Designing a minibinder for a Streptomyces GP88 family protein

The starting design was an 80-residue minibinder modelled against a GP88 family protein from Streptomyces. All structures and binding effects described here were computed, and only experiments could confirm them.

Target sequence: MIFRPGVNFYAYTKEVSRTKRMVEPNPPRNFRWVYSYGGREDHLLDPSRDRVADVYPDEAAIRADGWHSQDTSDLLAVLGPAPVGIPSSNIPQFRRRMKGRTFRAWQAEQDARRATRQLPLQSAPPPVGRGARSGSV

Starting design: HGRILLFPGPTPEARAAARRLGRQLLAMLRDEPRPAVVFLEPPPKSASERLAAERRYLRRARREGLSPPVGAMFVYAATQ

The two are predicted to dock like this:
């Protein structure tokens, strides 16, 4: 065993700001995490600095980005090479919905559509009603 | 204040460890409104099952008034 005897935990989270502020400075010793794309705070992630995971349409798309595929082991996502790609090809419903997009690309597209629909005619900053229409999976 | 949703593992040791970690995480996150720490047990066997389970729990959390729903931290016991 790589750790001392006992139970170890890992997490996926879209809570980027909170985790960076509150957990990263002094994390629990039996705890690891990976940031999951497809949330309201995707803009705070930097794959060159942060351990991240995203859902891709297939293995080829993961390789095209130079990311590391994870399919059957969350431990690879948490302990193995990063950044991490998860192929949605194992769930046909997700593959059909994503149509060649990653979760991050899909989320960015939805955020842009929401902002455009709420744009005032001349100048006011767009209102930001995030979350109610987010298609985050 | 914050919420911890526990789906404990099969042993008393795993359950005790999950409670200890849950209290640590909640204390660390107490400055945020309505934090949620969700322990999903048993661990999913694939990333696809994990994503589906997390989506179901996010929808459930919204119905129960946890907000923001995307504020959850989904925690799993490591299987060795």
């Amino acid at each position: 065993m790589i750790f001392r005897p006992g139970v170890n935990f890992y997490a996926y989270t879209k809570e980027v700001s909170r985790t960076k502020r509150m957990v990263e400075p002094n994390p629990p010793r039996n705890f690891r995490w990976v940031y999951s794309y497809g949330g309201r705070e995707d803009h705070l992630l930097d794959p060159s600095r942060d351990r991240v995971a995203d859902v891709y349409p297939d293995e080829a798309a993961i390789r095209a980005d130079g990311w590391h595929s994870q399919d059957t082991s969350d431990l690879l996502a948490v302990l193995g090479p990063a950044p991490v790609g998860i192929p949605s090809s194992n769930i046909p419903q997700f593959r059909r919905r994503m149509k060649g997009r990653t979760f991050r690309a899909w989320q960015a597209e939805q955020d842009a559509r929401r902002a455009t629909r709420q744009l005032p005619l001349q100048s006011a900053p767009p209102p930001v009603g995030r979350g109610a229409r987010s298609g985050s999976v | 204040h914050g919420r911890i949703l526990l789906f404990p593992g099969p042993t008393p040791e795993a359950r005790a460890a999950a409670r200890r970690l849950g209290r640590q995480l909640l204390a660390m996150l107490r400055d945020e409104p309505r934090p949620a720490v969700v322990f999903l047990e048993p661990p999913p066997k694939s990333a696809s099952e994990r994503l589906a389970a997390e989506r179901r729990y996010l929808r459930r959390a919204r119905r129960e008034g946890l907000s923001p729903p995307v504020g959850a931290m989904f925690v799993y016991a490591a299987t060795q």

The binder's third strand lay alongside a target strand, with binder F74, Y76 and A78 making backbone hydrogen bonds to target Y12, Y10 and N8, respectively. The intervening binder side chains, M73, V75 and A77, joined the first helix in covering a hydrophobic patch around target F9 and F31. Just beyond that helix, binder E32 formed salt bridges with target R18 and R21. From the second helix, binder R50 paired with target D74, while binder S48 and L51 rested on target I91 and F94.

Each candidate was made from, and compared with, the working design: the best one so far, initially the starting sequence. All changes were to the binder.

1. The predicted outcome of A77D was a loss of binding. The alanine, in the third strand, had rested its methyl group on target F9, and with aspartate the binder could not be placed reliably. A charge was probably costly against this aromatic surface, where it would have to shed water.

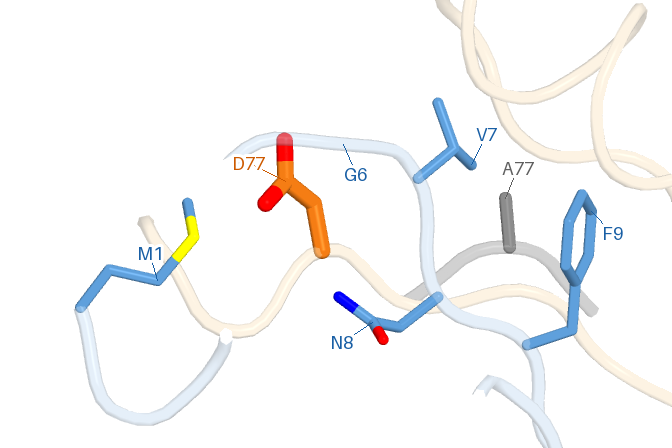
Binder A77D overlaid on the working design's pose, with the old side chain gray, the new one orange, and target residues including V7, N8 and F9 blue. In every panel, a dashed line is a polar contact in that particular model; the text goes by what most predictions agree on, which may be fewer bonds.

2. Scoring E13D, A18L and V70T together suggested poorer binding. In the first helix, binder E13 had touched target V7 and binder A18 had touched target F9, while the loop valine only grazed target K14, E15 and R40. No dependable complex emerged. Leucine may have crowded the phenylalanine, but the three effects could not be separated.

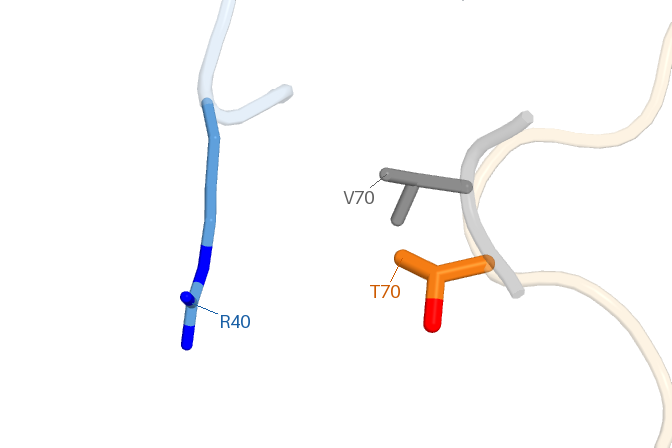
Binder V70T beside target R40.

3. For L25P, E32I and K45R, the computed takeaway was that binding deteriorated. Binder L25 had covered target F31, binder E32 had paired with two target arginines, and the loop lysine had hardly reached target T72. The new arrangement was uncertain. Proline tends to disrupt helices and isoleucine cannot form salt bridges, so either could have contributed.

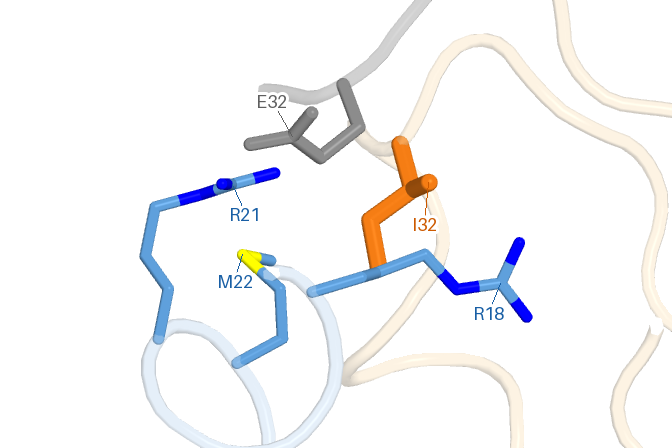
Binder E32I with target R18, R21 and M22.

4. Binding with K45L was predicted to worsen. The lysine sat in a loop and merely brushed target T72, yet the leucine variant had no well-defined placement. The contacts did not explain this result.

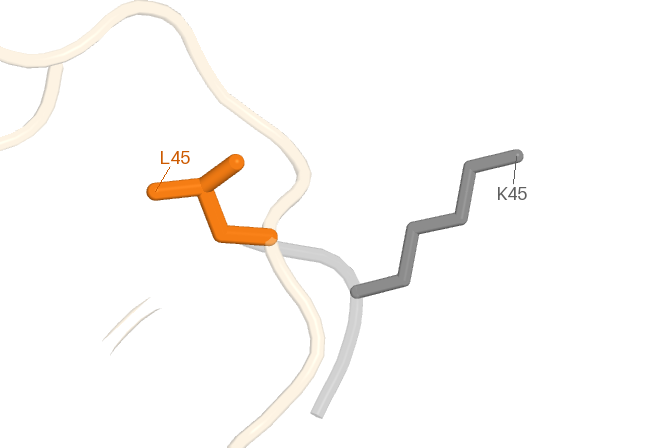
Binder K45L, with no target residue near enough to be drawn.

5. The modelled outcome of A17L, L29V and P68Q was weaker binding. Binder A17, in the first helix, had fitted against target V7 and F9. In the loops, binder L29 had leaned on target R18 and binder P68 had skimmed target R40. Extra bulk at position 17 was one possible cause, though there was no trustworthy structure to check.

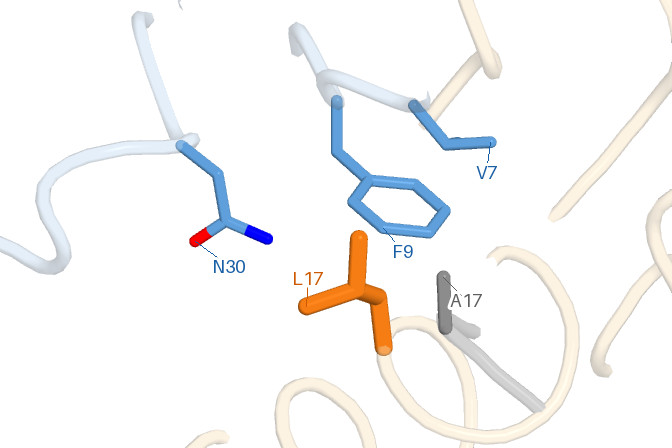
Binder A17L with target V7, F9 and N30.

6. Scoring A14L, L21V and F74M pointed to poorer predicted binding. Binder A14 had been only marginally in contact, but its helix neighbour L21 had spanned target F9, P28 and F31, and binder F74 had bonded to target Y12 through the backbone. The candidate's position was unresolved. The shorter valine may have left the hydrophobic patch underfilled, although it was not tested alone.

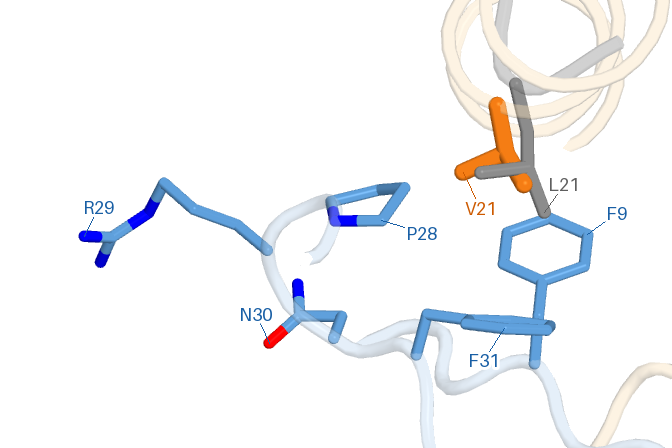
Binder L21V among target F9, P28 and F31.

7. The takeaway for R50S was an expected deterioration in binding. From the second helix, the arginine had lain against target Y12 and formed a salt bridge with target D74. Serine gave no convincing complex, plausibly because it offered neither the reach nor the positive charge.

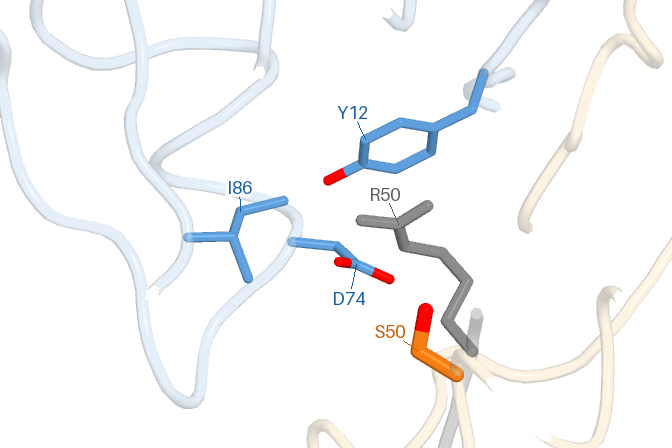
Binder R50S overlaid on the working design's pose, with target Y12, D74 and I86.

8. With A18M, R50Y and A78Y, computed binding worsened. The two alanines, which had met target F9 and N8 respectively, became much larger, and target D74 lost its charged partner. The model could not settle on a binding position. The missing charge was a reasonable suspect given R50S, but the added bulk might also have mattered.

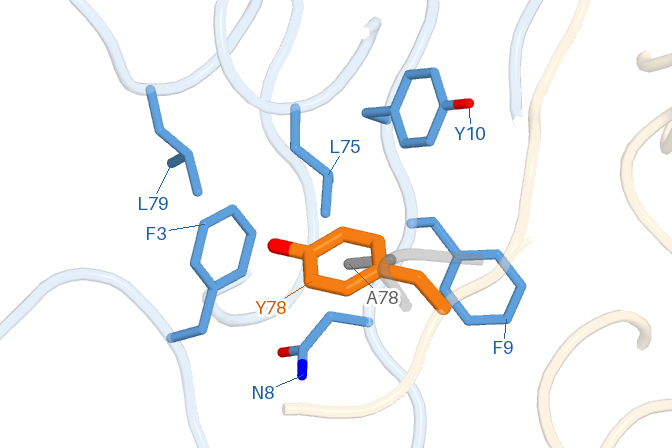
Binder A78Y near target F3, N8, Y10 and L75.

9. The outcome of A77N was a large predicted loss of binding. Alanine's contact with target F9 gave way to an uncertain arrangement. Since asparagine is neutral, charge alone could not account for the trouble at this position; greater size or polarity would fit both this change and A77D.

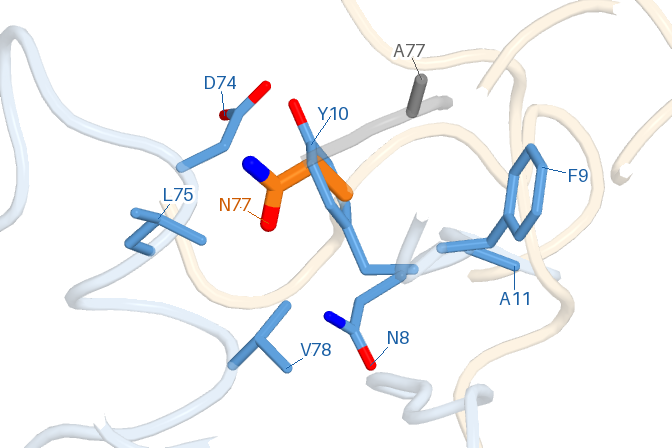
Binder A77N overlaid on the working design's pose, with target residues including N8, F9 and Y10.

10. Scoring L21N suggested poorer binding. The leucine had reached from the first helix to target F9, P28 and F31, whereas the asparagine variant could not be positioned with confidence. A polar amide was probably a poor substitute among three nonpolar rings.

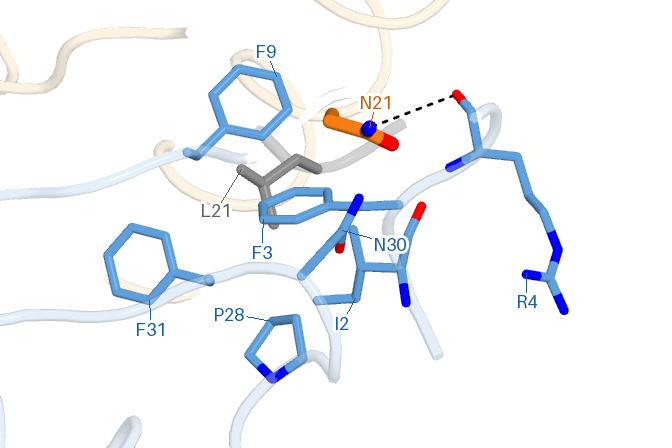
Binder L21N with target residues including F9, P28 and F31.

11. For A78Q, the takeaway was that predicted binding held steady. Just past the third strand, glutamine kept the backbone hydrogen bond to target N8 and traded packing on that residue for target F3, Y10 and L75. Elsewhere, binder V75 lost touch with target A11. There seemed to be room for a longer side chain but no net benefit, and the change was not kept.

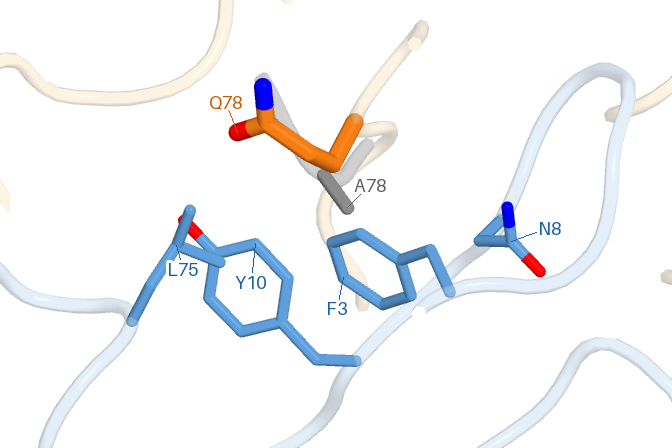
Binder A78Q with target F3, N8, Y10 and L75.

12. Modelled binding with M28I, A72N and V75E worsened sharply. Binder M28 had met target P28 from the first helix. In the third strand, binder A72 had grazed target T13 and E15, and binder V75 had nestled among target F9, A11 and F31. No reliable complex was found. Putting a charge in that hydrophobic cluster was a likely problem, though this candidate did not isolate it.

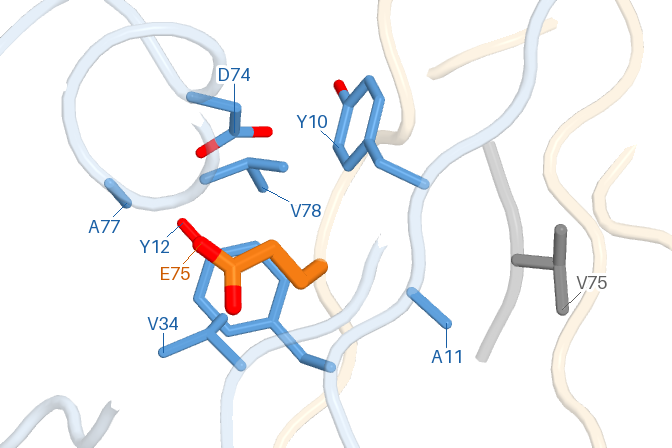
Binder V75E overlaid on the working design's pose, with target residues including Y10, A11 and Y12.

13. The computed outcome of E13Y, L21F and V75M was a loss of binding. Binder E13 had touched target V7, while binder L21 and V75 had both pressed on target F9 and F31. All three side chains grew, and the binder's placement became doubtful. Enlarging two residues over the same patch may have overfilled it.

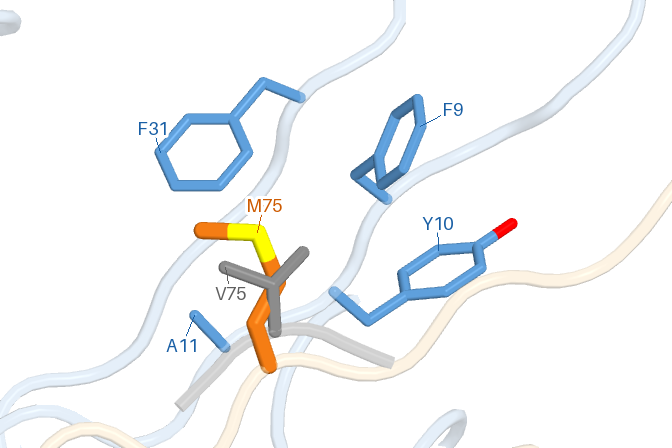
Binder V75M with target F9, Y10, A11 and F31.

14. Scoring V75W indicated weaker expected binding. Valine had fitted against target F9, A11 and F31, and tryptophan yielded no credible arrangement. Hydrophobicity alone was apparently insufficient: the site seemed to suit a compact side chain, and valine is also well suited to strands.

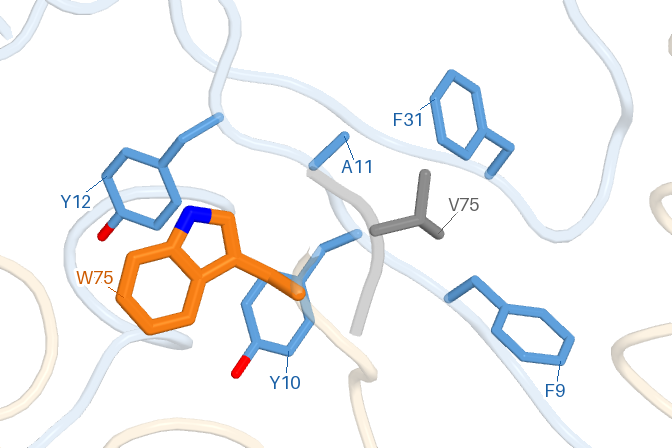
Binder V75W overlaid on the working design's pose, with target residues including F9, A11 and F31.

15. The takeaway for R50W was that binding deteriorated in the model. Tryptophan might in principle have packed against target Y12 as arginine had, but it could not replace the salt bridge to target D74, and its contacts remained undetermined. Both small and large neutral replacements had now fared worse, suggesting that the charge mattered.

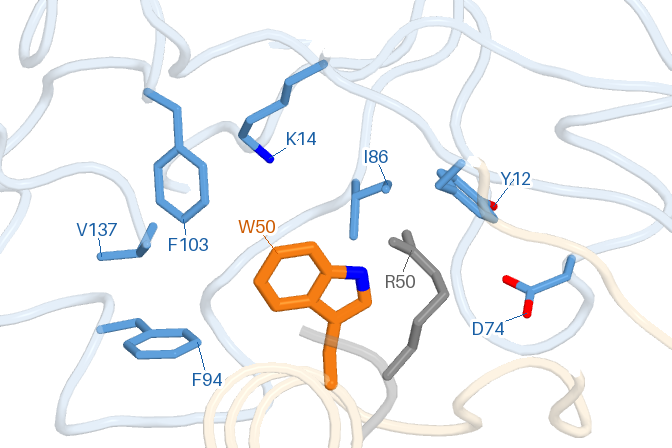
Binder R50W overlaid on the working design's pose, with target residues including Y12, D74 and I86.

16. Predicted binding with A36R, G71P and Y76F improved greatly. In the second strand, binder A36 had brushed target R18, while the arginine made no lasting contact. Binder loop position 71 grazed target E15 both before and after. Binder F76 kept the backbone bond and packing with target Y10 but no longer packed against target Y12. Elsewhere, binder M28 reached target V23, binder S48 hydrogen-bonded to the backbone of target N90, and binder D31 took over the salt bridge to target R21 from E32, which also stopped packing against target R18. Proline may have stiffened the approach to the third strand, but no single change could be credited. All three were carried into the working design.

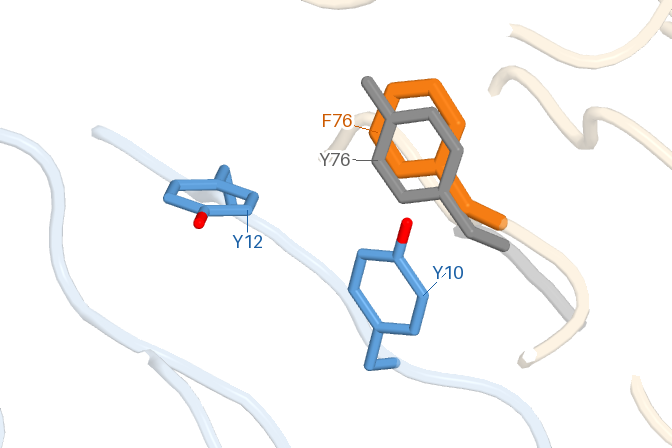
Binder Y76F with target Y10 and Y12.

17. The outcome of A47P was a predicted gain in binding. Near the start of the second helix, alanine had only skimmed target Q70 and D74, whereas proline settled against target D71, T72, S73, D74 and I86. Binder L6 gained contact with target F9 and binder L51 with target V55, while binder S48 exchanged its bond to target N90 for packing on target I91. Proline is often comfortable in a helix's first turn, and its ring probably filled space against the target loop. This change joined the working design.

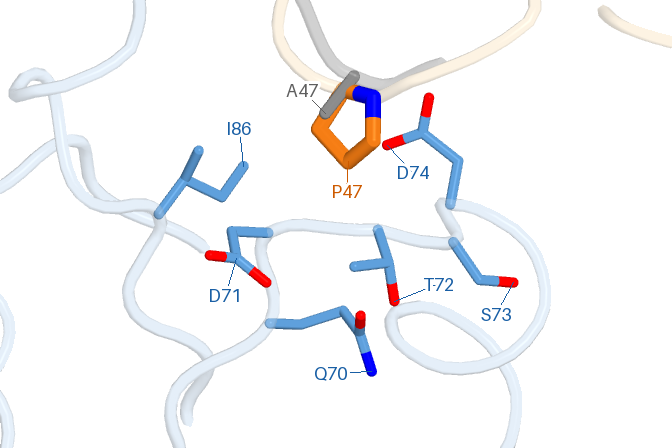
Binder A47P with target Q70, D71, T72, S73, D74 and I86.

18. Scoring A77G suggested much poorer binding. Without alanine's methyl group, the residue scarcely reached target F9. Binder L6 also lost that contact and binder A78 stopped packing against target N8, although binder Q80 picked up target P5. Glycine probably left a gap and loosened the strand.

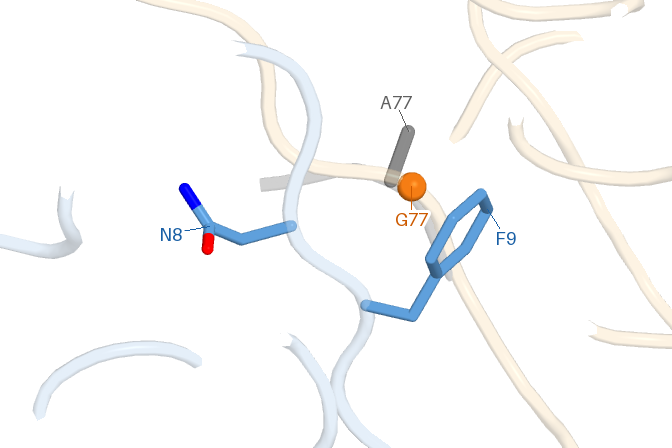
Binder A77G with target N8 and F9.

19. For P43E, R63A and A77V, the takeaway was a steep fall in computed binding. Binder positions 43, in a loop, and 63, in the second helix, had no persistent target contact before or after, and valine still met target F9. Binder R50 gained a hydrogen bond to target Y10 but left target Y12, and binder S48 left target I91. Valine may have been too bulky, though the other changes could have disturbed the binder's own fold.

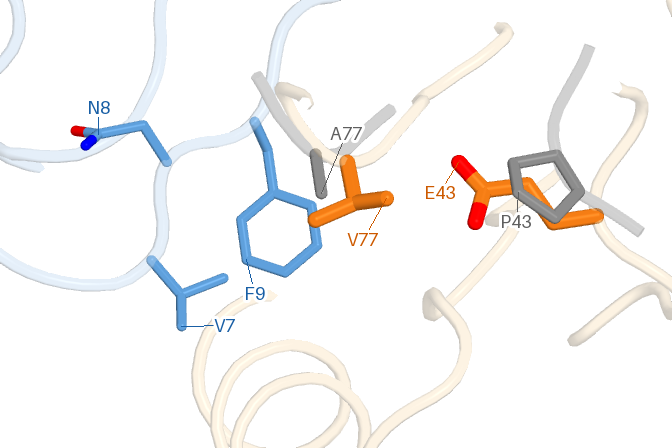
Binder A77V and P43E, with target V7, N8 and F9.

The best design overall was candidate 17, which carried A36R, A47P, G71P and Y76F. It was predicted to bind far better than the starting design, and its interface was modelled with confidence.

Final design: HGRILLFPGPTPEARAAARRLGRQLLAMLRDEPRPRVVFLEPPPKSPSERLAAERRYLRRARREGLSPPVPAMFVFAATQ

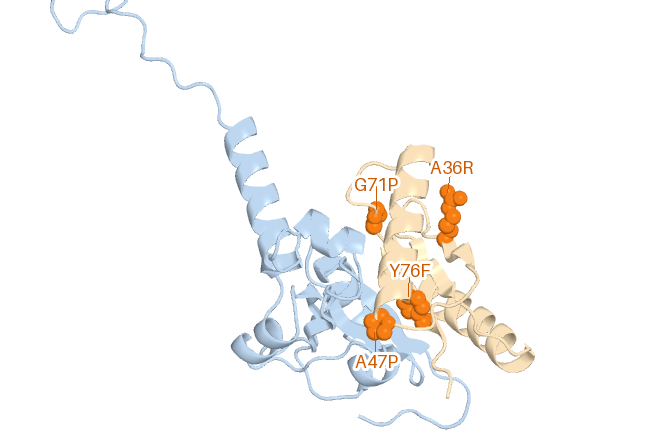
The whole final complex, with the target pale blue, the binder pale orange, and side chains that differ from the start as orange spheres.

The predictions favored a binder that paired its strand with the target's, using the backbone at positions 72, 74, 76 and 78, and closely covered the patch around target F9 and F31. That cover came from small residues at binder positions 17 and 18, leucines at 6, 21 and 25, a compact valine at 75 and alanine at 77, where every alternative tried was part of a poorer candidate. Around target D74, they favored a positively charged arginine at binder position 50 and proline at 47. Arginine at 36, proline at 71 and phenylalanine at 76 were supported only as a set, while position 78 tolerated glutamine. They argued against polar or oversized side chains on the hydrophobic patch, glycine at 77, leucine at 45 and removing the charge at 50.